A minibinder for 3-dehydroquinate dehydratase

The target was 3-dehydroquinate dehydratase from Methanococcus vannielii, an enzyme of the shikimate pathway.

Target sequence: MICIPIIDNTVEKALISAKEALKYGDIVEFRLDLLDNLTKFDIEKFAKIPSIITIRANWEGGAWKESNNKRIEFLKHAIKHGAKFIDVELKEEKNLELVTYRNEIGSKTKIIVSYHDFEKTPEINELIDVVEKELKIGDIAKFATFSNSKKDVLKILEVMNKYPGDIIAIGMGESGKLTRILGLRFGSILTFASMKGKSSAPGQIDVTKLKEILNLIE

Starting binder, a three-helix design of 69 residues: MTPAEARAKFEELYNRVDRGRYKVAINYKDPAENERELAEARAAADAFLEEYEGGELAPEFRRRYARLQ

The predicted pose of the binder on its target:
């Protein structure tokens, strides 16, 4: 799947951006921590769209400013309303509470457990340990680590290939761009791409160009 | 310096600038610190490229660095 991050700061703009993005991608990621105002009613609207619901904690590089309890309650609300995926951090102490809630209500929501390193890519054994811990908690393991070399790209691809269908792994930065191109062929369930001229982070590839590249290497 | 040493040095500086740009772009933690870190990374890369002017790999390094900006 090709996933397009939605980073708008209002609910209305985010919904408009998602409709446009779904003409090109298969799914969107709503970064709801970037919204100026967020209500439970708004979450119901986002949950109806093929999406990953993400409320990124400030200690994991996000913009969430309100209480952590409110963040967790909003993620539960997304689960209740049948969001396709939610994202919750490996470091979030209440991540099992979300899994328990999903199971208790019989929701089909898949839970992505995620880890970020904005400085480096850890050694392969550390990445494997992260992935194993994440899969013990949720349904899909995710890591995004900053690529500082070609060796980092190789580490990411190797770990990806150990967990085909159960993983999302990304090398951040320009040096990590190959992981975004090759990820689907190495086992990632999705890769992230941007709308034309709307990159949310350096190293993201325009969705139309990514589709062209993927078509050539298939 | 040898071409291999120059490449190793350039790759280090390139990735430092790339990382600084990434942190600025995503508003990582402290925006003022991110801007200072990026400015320092750029200054170091600029200084190396000026010092390495006329080196065998200089055209490649300048092209790649320009694309990063």
């Amino acid at each position: 799947m090709i996933c397009i991050p939605i980073i708008d700061n209002t609910v209305e703009k985010a919904l408009i951006s998602a409709k446009e993005a779904l003409k090109y991608g298969d799914i969107v990621e709503f970064r709801l921590d970037l919204l100026d105002n967020l209500t439970k009613f708004d979450i119901e609207k986002f949950a109806k769209i093929p999406s990953i619901i993400t409320i990124r904690a400030n200690w994991e590089g996000g913009a969430w400013k309100e209480s952590n309890n409110k963040r967790i309650e909003f993620l539960k609300h997304a689960i209740k309303h049948g969001a396709k995926f939610i994202d919750v951090e490996l470091k979030e102490e209440k991540n099992l509470e979300l899994v328990t809630y999903r199971n208790e209500i019989g929701s089909k929501t898949k839970i992505i457990v995620s880890y970020h390193d904005f400085e480096k890519t850890p050694e392969i054994n550390e990445l494997i340990d992260v992935v194993e811990k994440e899969l013990k908690i949720g349904d899909i393991a995710k890591f995004a680590t900053f690529s500082n070399s070609k060796k980092d790209v190789l580490k990411i691809l190797e770990v990806m290939n150990k967990y085909p269908g159960d993983i999302i792994a990304i090398g951040m930065g320009e040096s990590g761009k190959l992981t975004r191109i090759l990820g689907l062929r190495f086992g990632s369930i999705l890769t992230f791409a941007s709308m034309k001229g709307k990159s949310s982070a350096p190293g993201q590839i325009d969705v139309t160009k990514l589709k062209e590249i993927l078509n050539l290497i298939e | 310096m040898t071409p291999a040493e120059a490449r190793a040095k350039f790759e280090e500086l390139y990735n430092r600038v790339d990382r600084g740009r990434y942190k600025v772009a995503i508003n990582y933690k402290d925006p003022a610190e991110n801007e200072r870190e990026l400015a320092e990374a750029r200054a170091a890369a600029d200084a190396f490229l000026e010092e390495y002017e006329g080196g065998e790999l200089a055209p490649e390094f300048r092209r790649r660095y320009a694309r990063l900006q």

The site lay mostly on target loops, with nonpolar residues (Phe118, Phe146, Met172, Pro202) alongside polar ones (Glu119, Asn148, Glu174, Ser175). The binder met it chiefly through its first helix. All structures and binding effects here were computed, and none were measured. Each mutant carried substitutions in the incumbent, the best binder so far, and was compared with it.

Mutant 1 was Asp18Lys. Asp18, on the first helix, lay against target Phe146, Gly173 and Glu174 and hydrogen-bonded to the backbone of Glu174 and Ser175. The substitution made predicted binding weaker, and no reliable pose emerged. A carboxylate can accept hydrogen bonds from backbone amides and lysine cannot, which probably mattered.

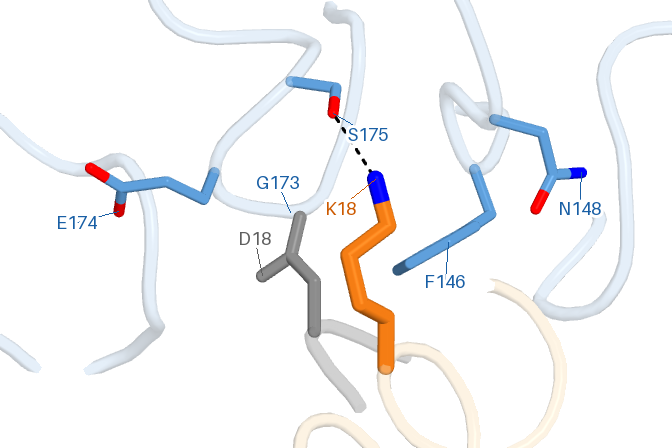
Asp18Lys near target Phe146, Gly173, Glu174 and Ser175, with the old side chain gray, the new one orange and target residues blue. Each close-up shows one of several predicted models, with close polar atoms joined by dashes; the text goes by what most predictions agree on, which may be fewer bonds.

Mutant 2 was Lys23Leu/Ile26Tyr. Further along that helix, Lys23 formed a salt bridge with target Glu119, and Ile26 touched target Phe118. The pair was evaluated, and the predicted effect was unfavorable. Its placement was uncertain. Leucine cannot form a salt bridge, but this mutant alone could not apportion the loss.

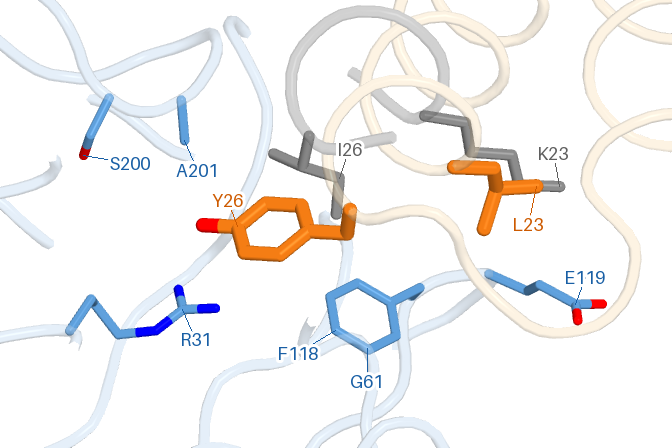
Lys23Leu/Ile26Tyr near target Phe118, Glu119 and Ala201.

Mutant 3 was Ile26Val, shortening the side chain that rested on target Phe118. With valine introduced, predicted affinity held steady. Val26 touched target Phe118 and Ala201, so a smaller nonpolar group apparently served equally well. The starting design remained the incumbent.

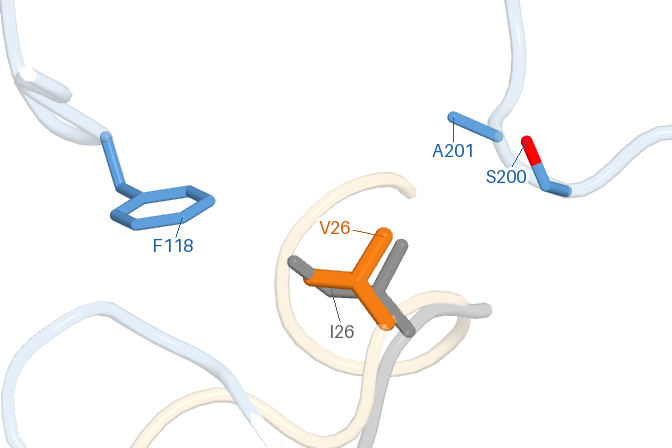
Ile26Val near target Phe118, Ser200 and Ala201.

Mutant 4 was Tyr14His/Asp18Leu. Tyr14, early in the first helix, only grazed target Glu174 and Ser175, whose backbone Asp18 bonded. The predicted call was greatly reduced binding, without a dependable pose. Leucine resembles aspartate in shape but cannot make its hydrogen bonds, a plausible cause, though His14 may have contributed.

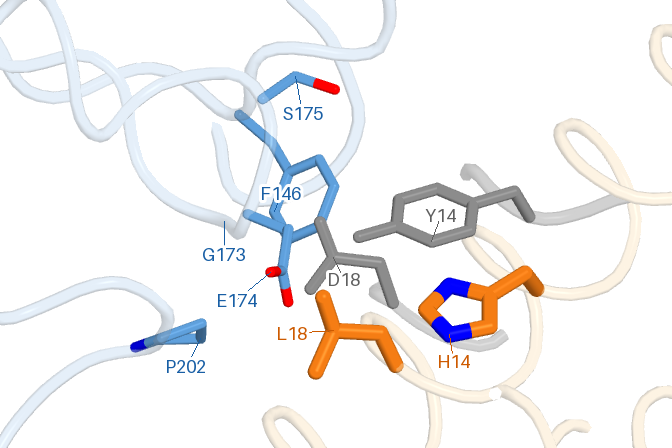
Tyr14His/Asp18Leu near target Phe146, Glu174 and Ser175.

Mutant 5 was Arg19Tyr/Ala25Leu, both in the first helix. Arg19 lay on target Phe146, paired with Glu119 and hydrogen-bonded to Asn148, while Ala25 touched target Pro202. The model indicated a probable large impairment and could not place the binder confidently. Either a bulky ring at 19 or crowding of the proline by Leu25 might have been responsible.

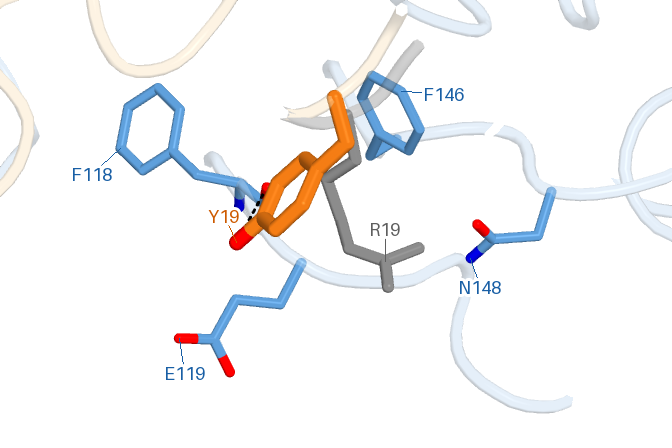
Arg19Tyr near target Phe118, Glu119, Phe146 and Asn148.

Mutant 6 was Arg19His, altering only the arginine that contacted target Glu119, Phe146 and Asn148. It left expected binding about the same. His19 still lay against Glu119 and Phe146 and bonded to the backbone of target Phe118. Binder Asp18 and Tyr28 gained hydrogen bonds to target Ser175 and Glu119, respectively. These perhaps offset the lost salt bridge, but the incumbent stayed.

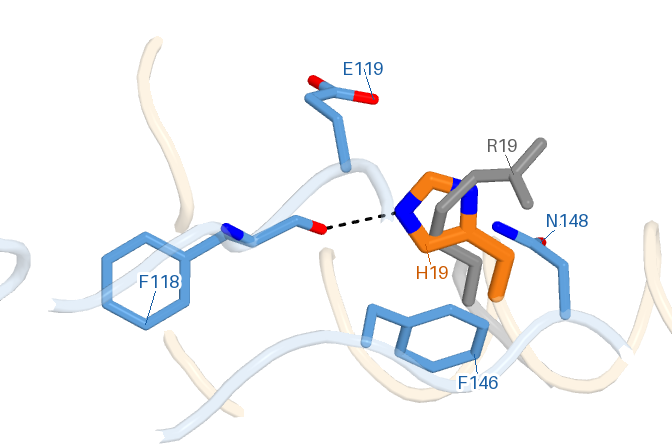
Arg19His near target Phe118, Glu119, Phe146 and Asn148.

Mutant 7 was Asp18Glu/Ile26Tyr. Asp18 held the backbone of target Glu174 and Ser175, and Ile26 met target Phe118. On evaluation, the computed effect was unfavorable, and no trustworthy pose was found. Glutamate kept the charge, but its extra methylene may have misplaced the carboxylate. The role of Tyr26 was unresolved.

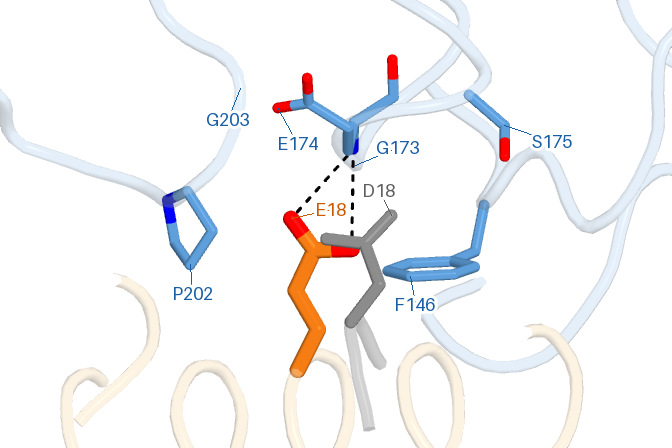
Asp18Glu near target Phe146, Gly173, Glu174 and Ser175.

Mutant 8 was Ile26Tyr/Leu57Asp. Ile26 touched target Phe118, whereas Leu57, on the third helix, had no lasting target contact. With both introduced, predicted affinity rose, and this mutant became the incumbent. Tyr26 reached target Arg31 as well as Phe118, and Asp57 stayed clear of the target. Binder Arg21 gained a salt bridge to target Glu174 and contact with Pro202, and binder Asn27 met target Leu34, although binder Asn15 lost its bond to target Ser175. The larger ring may have helped, but neither substitution was tested alone. Still, tyrosine at 26 now seemed an unlikely sole cause of the losses in mutants 2 and 7.

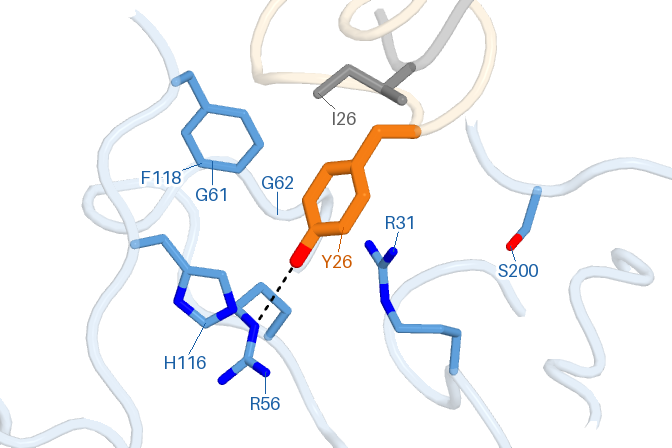
Ile26Tyr near target Arg31, Gly61, His116 and Phe118.

Mutant 9 was Asn15Tyr/Tyr22Asp, both in the first helix. Asn15 bonded to the backbone of target Asn148, and Tyr22 sat among target Phe118, Phe146, Met172, Ala201 and Pro202. The prediction was reduced binding. Tyr15 spread over target Ser147, Asn148, Ser149 and Ser175 without that bond, while Asp22 retained only Phe146 and Met172. A small charged group probably suited this nonpolar pocket poorly, though either substitution could have been costly.

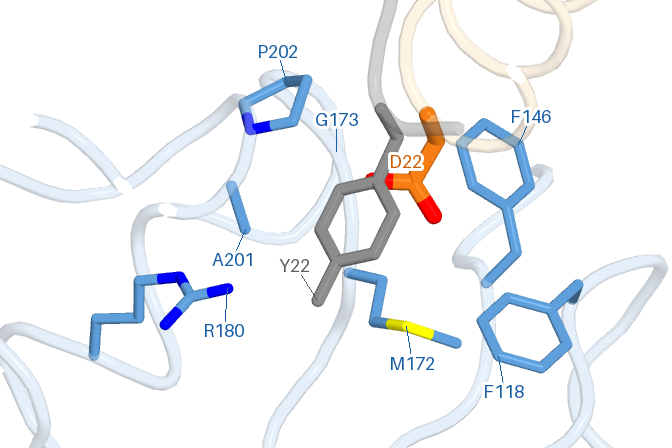
Tyr22Asp near target Phe118, Phe146, Met172 and Pro202.

Mutant 10 was Arg19Pro/Tyr28Phe. Arg19 engaged target Glu119, Phe146 and Asn148, and Tyr28, in the loop after the first helix, touched target Gly61 and Phe118. A severe impairment was predicted, with no credible pose. Proline lacks an amide hydrogen and likely disturbed the helix, although the missing hydroxyl at 28 could not be excluded.

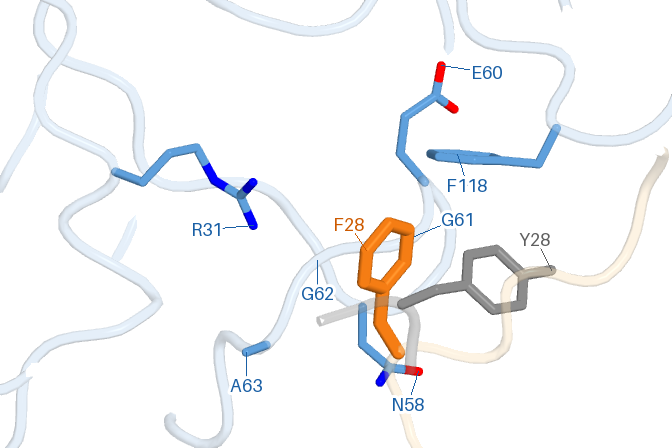
Tyr28Phe, laid onto the earlier design's pose, near target Asn58, Gly61 and Phe118.

Mutant 11 was Tyr22Phe/Lys29His. Tyr22 occupied the pocket around target Phe146 and Met172, and Lys29, in the loop, lay on target Trp59 and Gly61. The pair made predicted binding much weaker and left the pose undetermined. Losing the hydroxyl or lysine's long chain against tryptophan might explain it, but the earlier contacts did not settle which.

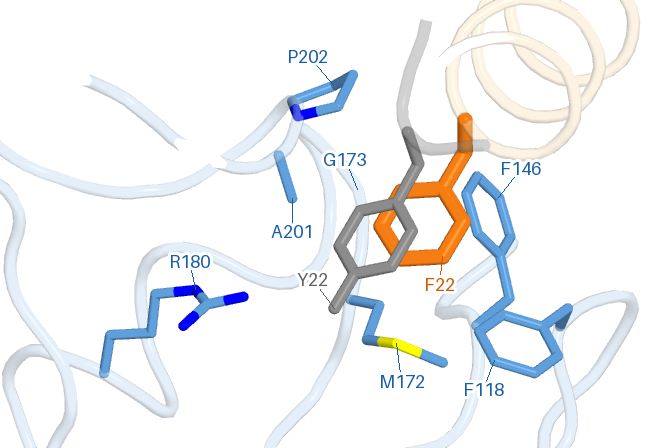
Tyr22Phe near target Phe118, Phe146, Met172 and Arg180.

Mutant 12 was Ala43Gln, at a second-helix position with no persistent target contact. Its predicted effect was judged neutral, and it was not kept. Gln43 also stayed off the target. The salt bridge from binder Arg21 to target Glu174 disappeared, apparently at little cost.

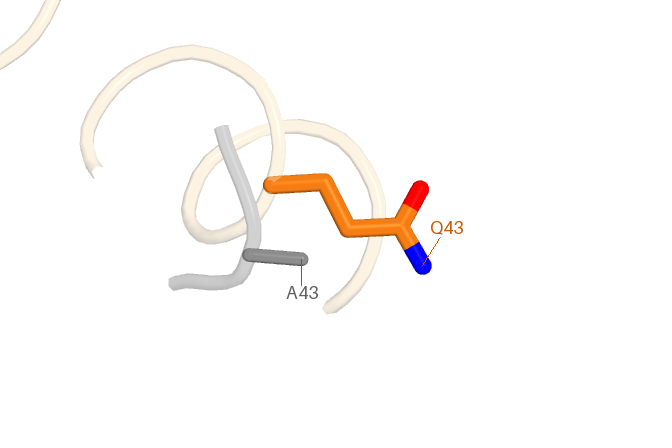
Ala43Gln, with no target residue near enough to draw.

Mutant 13 was Lys23Leu, at the lysine paired with target Glu119. With this substitution alone, computed affinity fell sharply, and no convincing pose remained. Leucine presumably left the target's carboxylate facing a nonpolar group instead of a positive charge, which would also account for mutant 2.

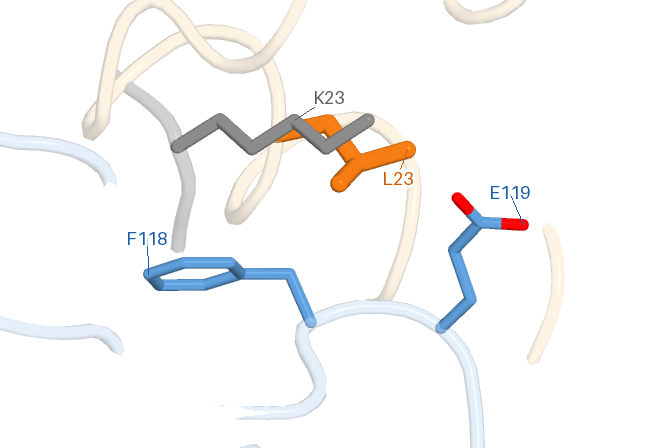
Lys23Leu near target Phe118 and Glu119.

Mutant 14 was Arg19Glu/Tyr28Lys. Arg19 formed a salt bridge with target Glu119, and Tyr28 rested on target Gly61 and Phe118. The predicted call was reduced binding. Glu19 still touched target Phe146 but put a negative charge beside Glu119. Lys28 made a backbone hydrogen bond with target Gly61 and touched Gly62 and Ala63, while binder Tyr22 and Tyr26 both lost Phe118. Since histidine was tolerated at 19, repulsion or the lost aromatic packing seemed a likelier cause than the missing salt bridge.

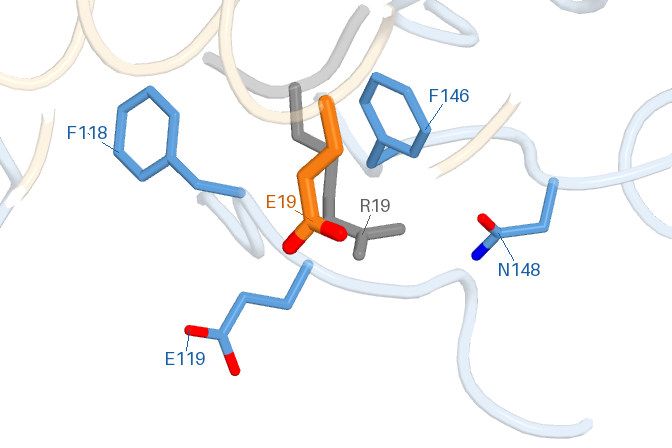
Arg19Glu near target Phe118, Glu119, Phe146 and Asn148.

Mutant 15 was Arg42Lys, on the second helix, where arginine had no regular target partner. The prediction was a probable wash, and the incumbent stood. Lys42 preserved the charge and likewise found no partner. Binder Arg21 again lost its salt bridge to target Glu174 without evident penalty.

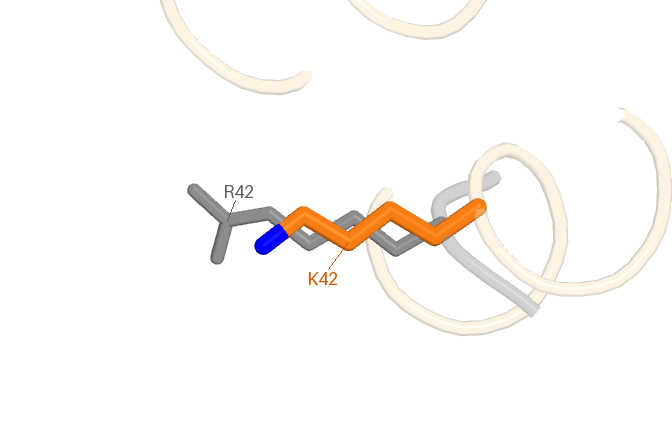
Arg42Lys, with no target residue near enough to draw.

Mutant 16 was Glu33Arg, reversing a second-helix charge that had no sustained target contact. It made predicted binding much stronger, and this mutant became the incumbent. Arg33 had no sustained contact either. Binder Lys23 gained packing against target Phe118 and Glu119, but Tyr26 left target Arg31 and Phe118, Arg21 lost its salt bridge, and Asp18 came near the like charge of target Glu174. These contacts did not explain so large a gain. Longer-range attraction to the site's acidic residues, or a shift in the binder's loop, was possible.

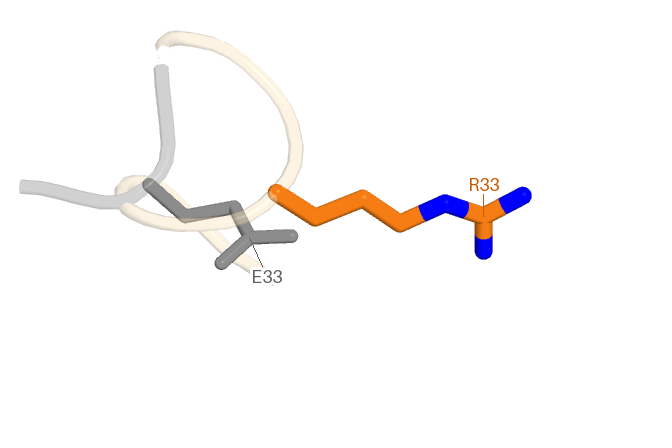
Glu33Arg, with no target residue near enough to draw.

The best design overall carried Ile26Tyr/Glu33Arg/Leu57Asp and was predicted to bind far better than the start, with a confidently modelled interface.

Final sequence: MTPAEARAKFEELYNRVDRGRYKVAYNYKDPARNERELAEARAAADAFLEEYEGGEDAPEFRRRYARLQ

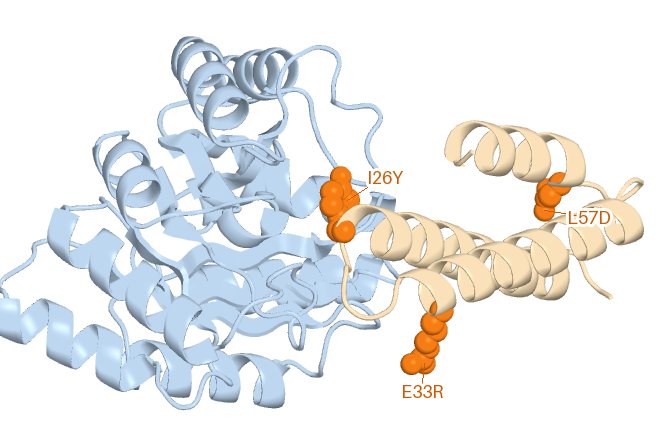
The final complex, with the target pale blue, the binder pale orange and side chains differing from the start as orange spheres.

The predictions favored an interface carried by the first helix and the following loop. The clearest preferences were a short carboxylate at binder position 18 for the target backbone at Glu174, and lysine at 23 for target Glu119. Arginine or histidine served at 19. Tyr22 filled the nonpolar pocket and finally hydrogen-bonded to target Arg180, while Asn15 held the backbone of target Asn148. Position 26 accepted isoleucine, valine or tyrosine, the last ending up bonded to target Gln204 and the backbone of Pro202. Binder Tyr28 and Lys29 covered the target loop from Asn58 to Ala63. Outside direct contact, arginine was strongly favored over glutamate at 33.

The predictions argued against lysine at 18 and leucine at 23. On the weaker evidence of paired substitutions, they also disfavored leucine or glutamate at 18, proline, tyrosine or glutamate at 19, and replacing Tyr22.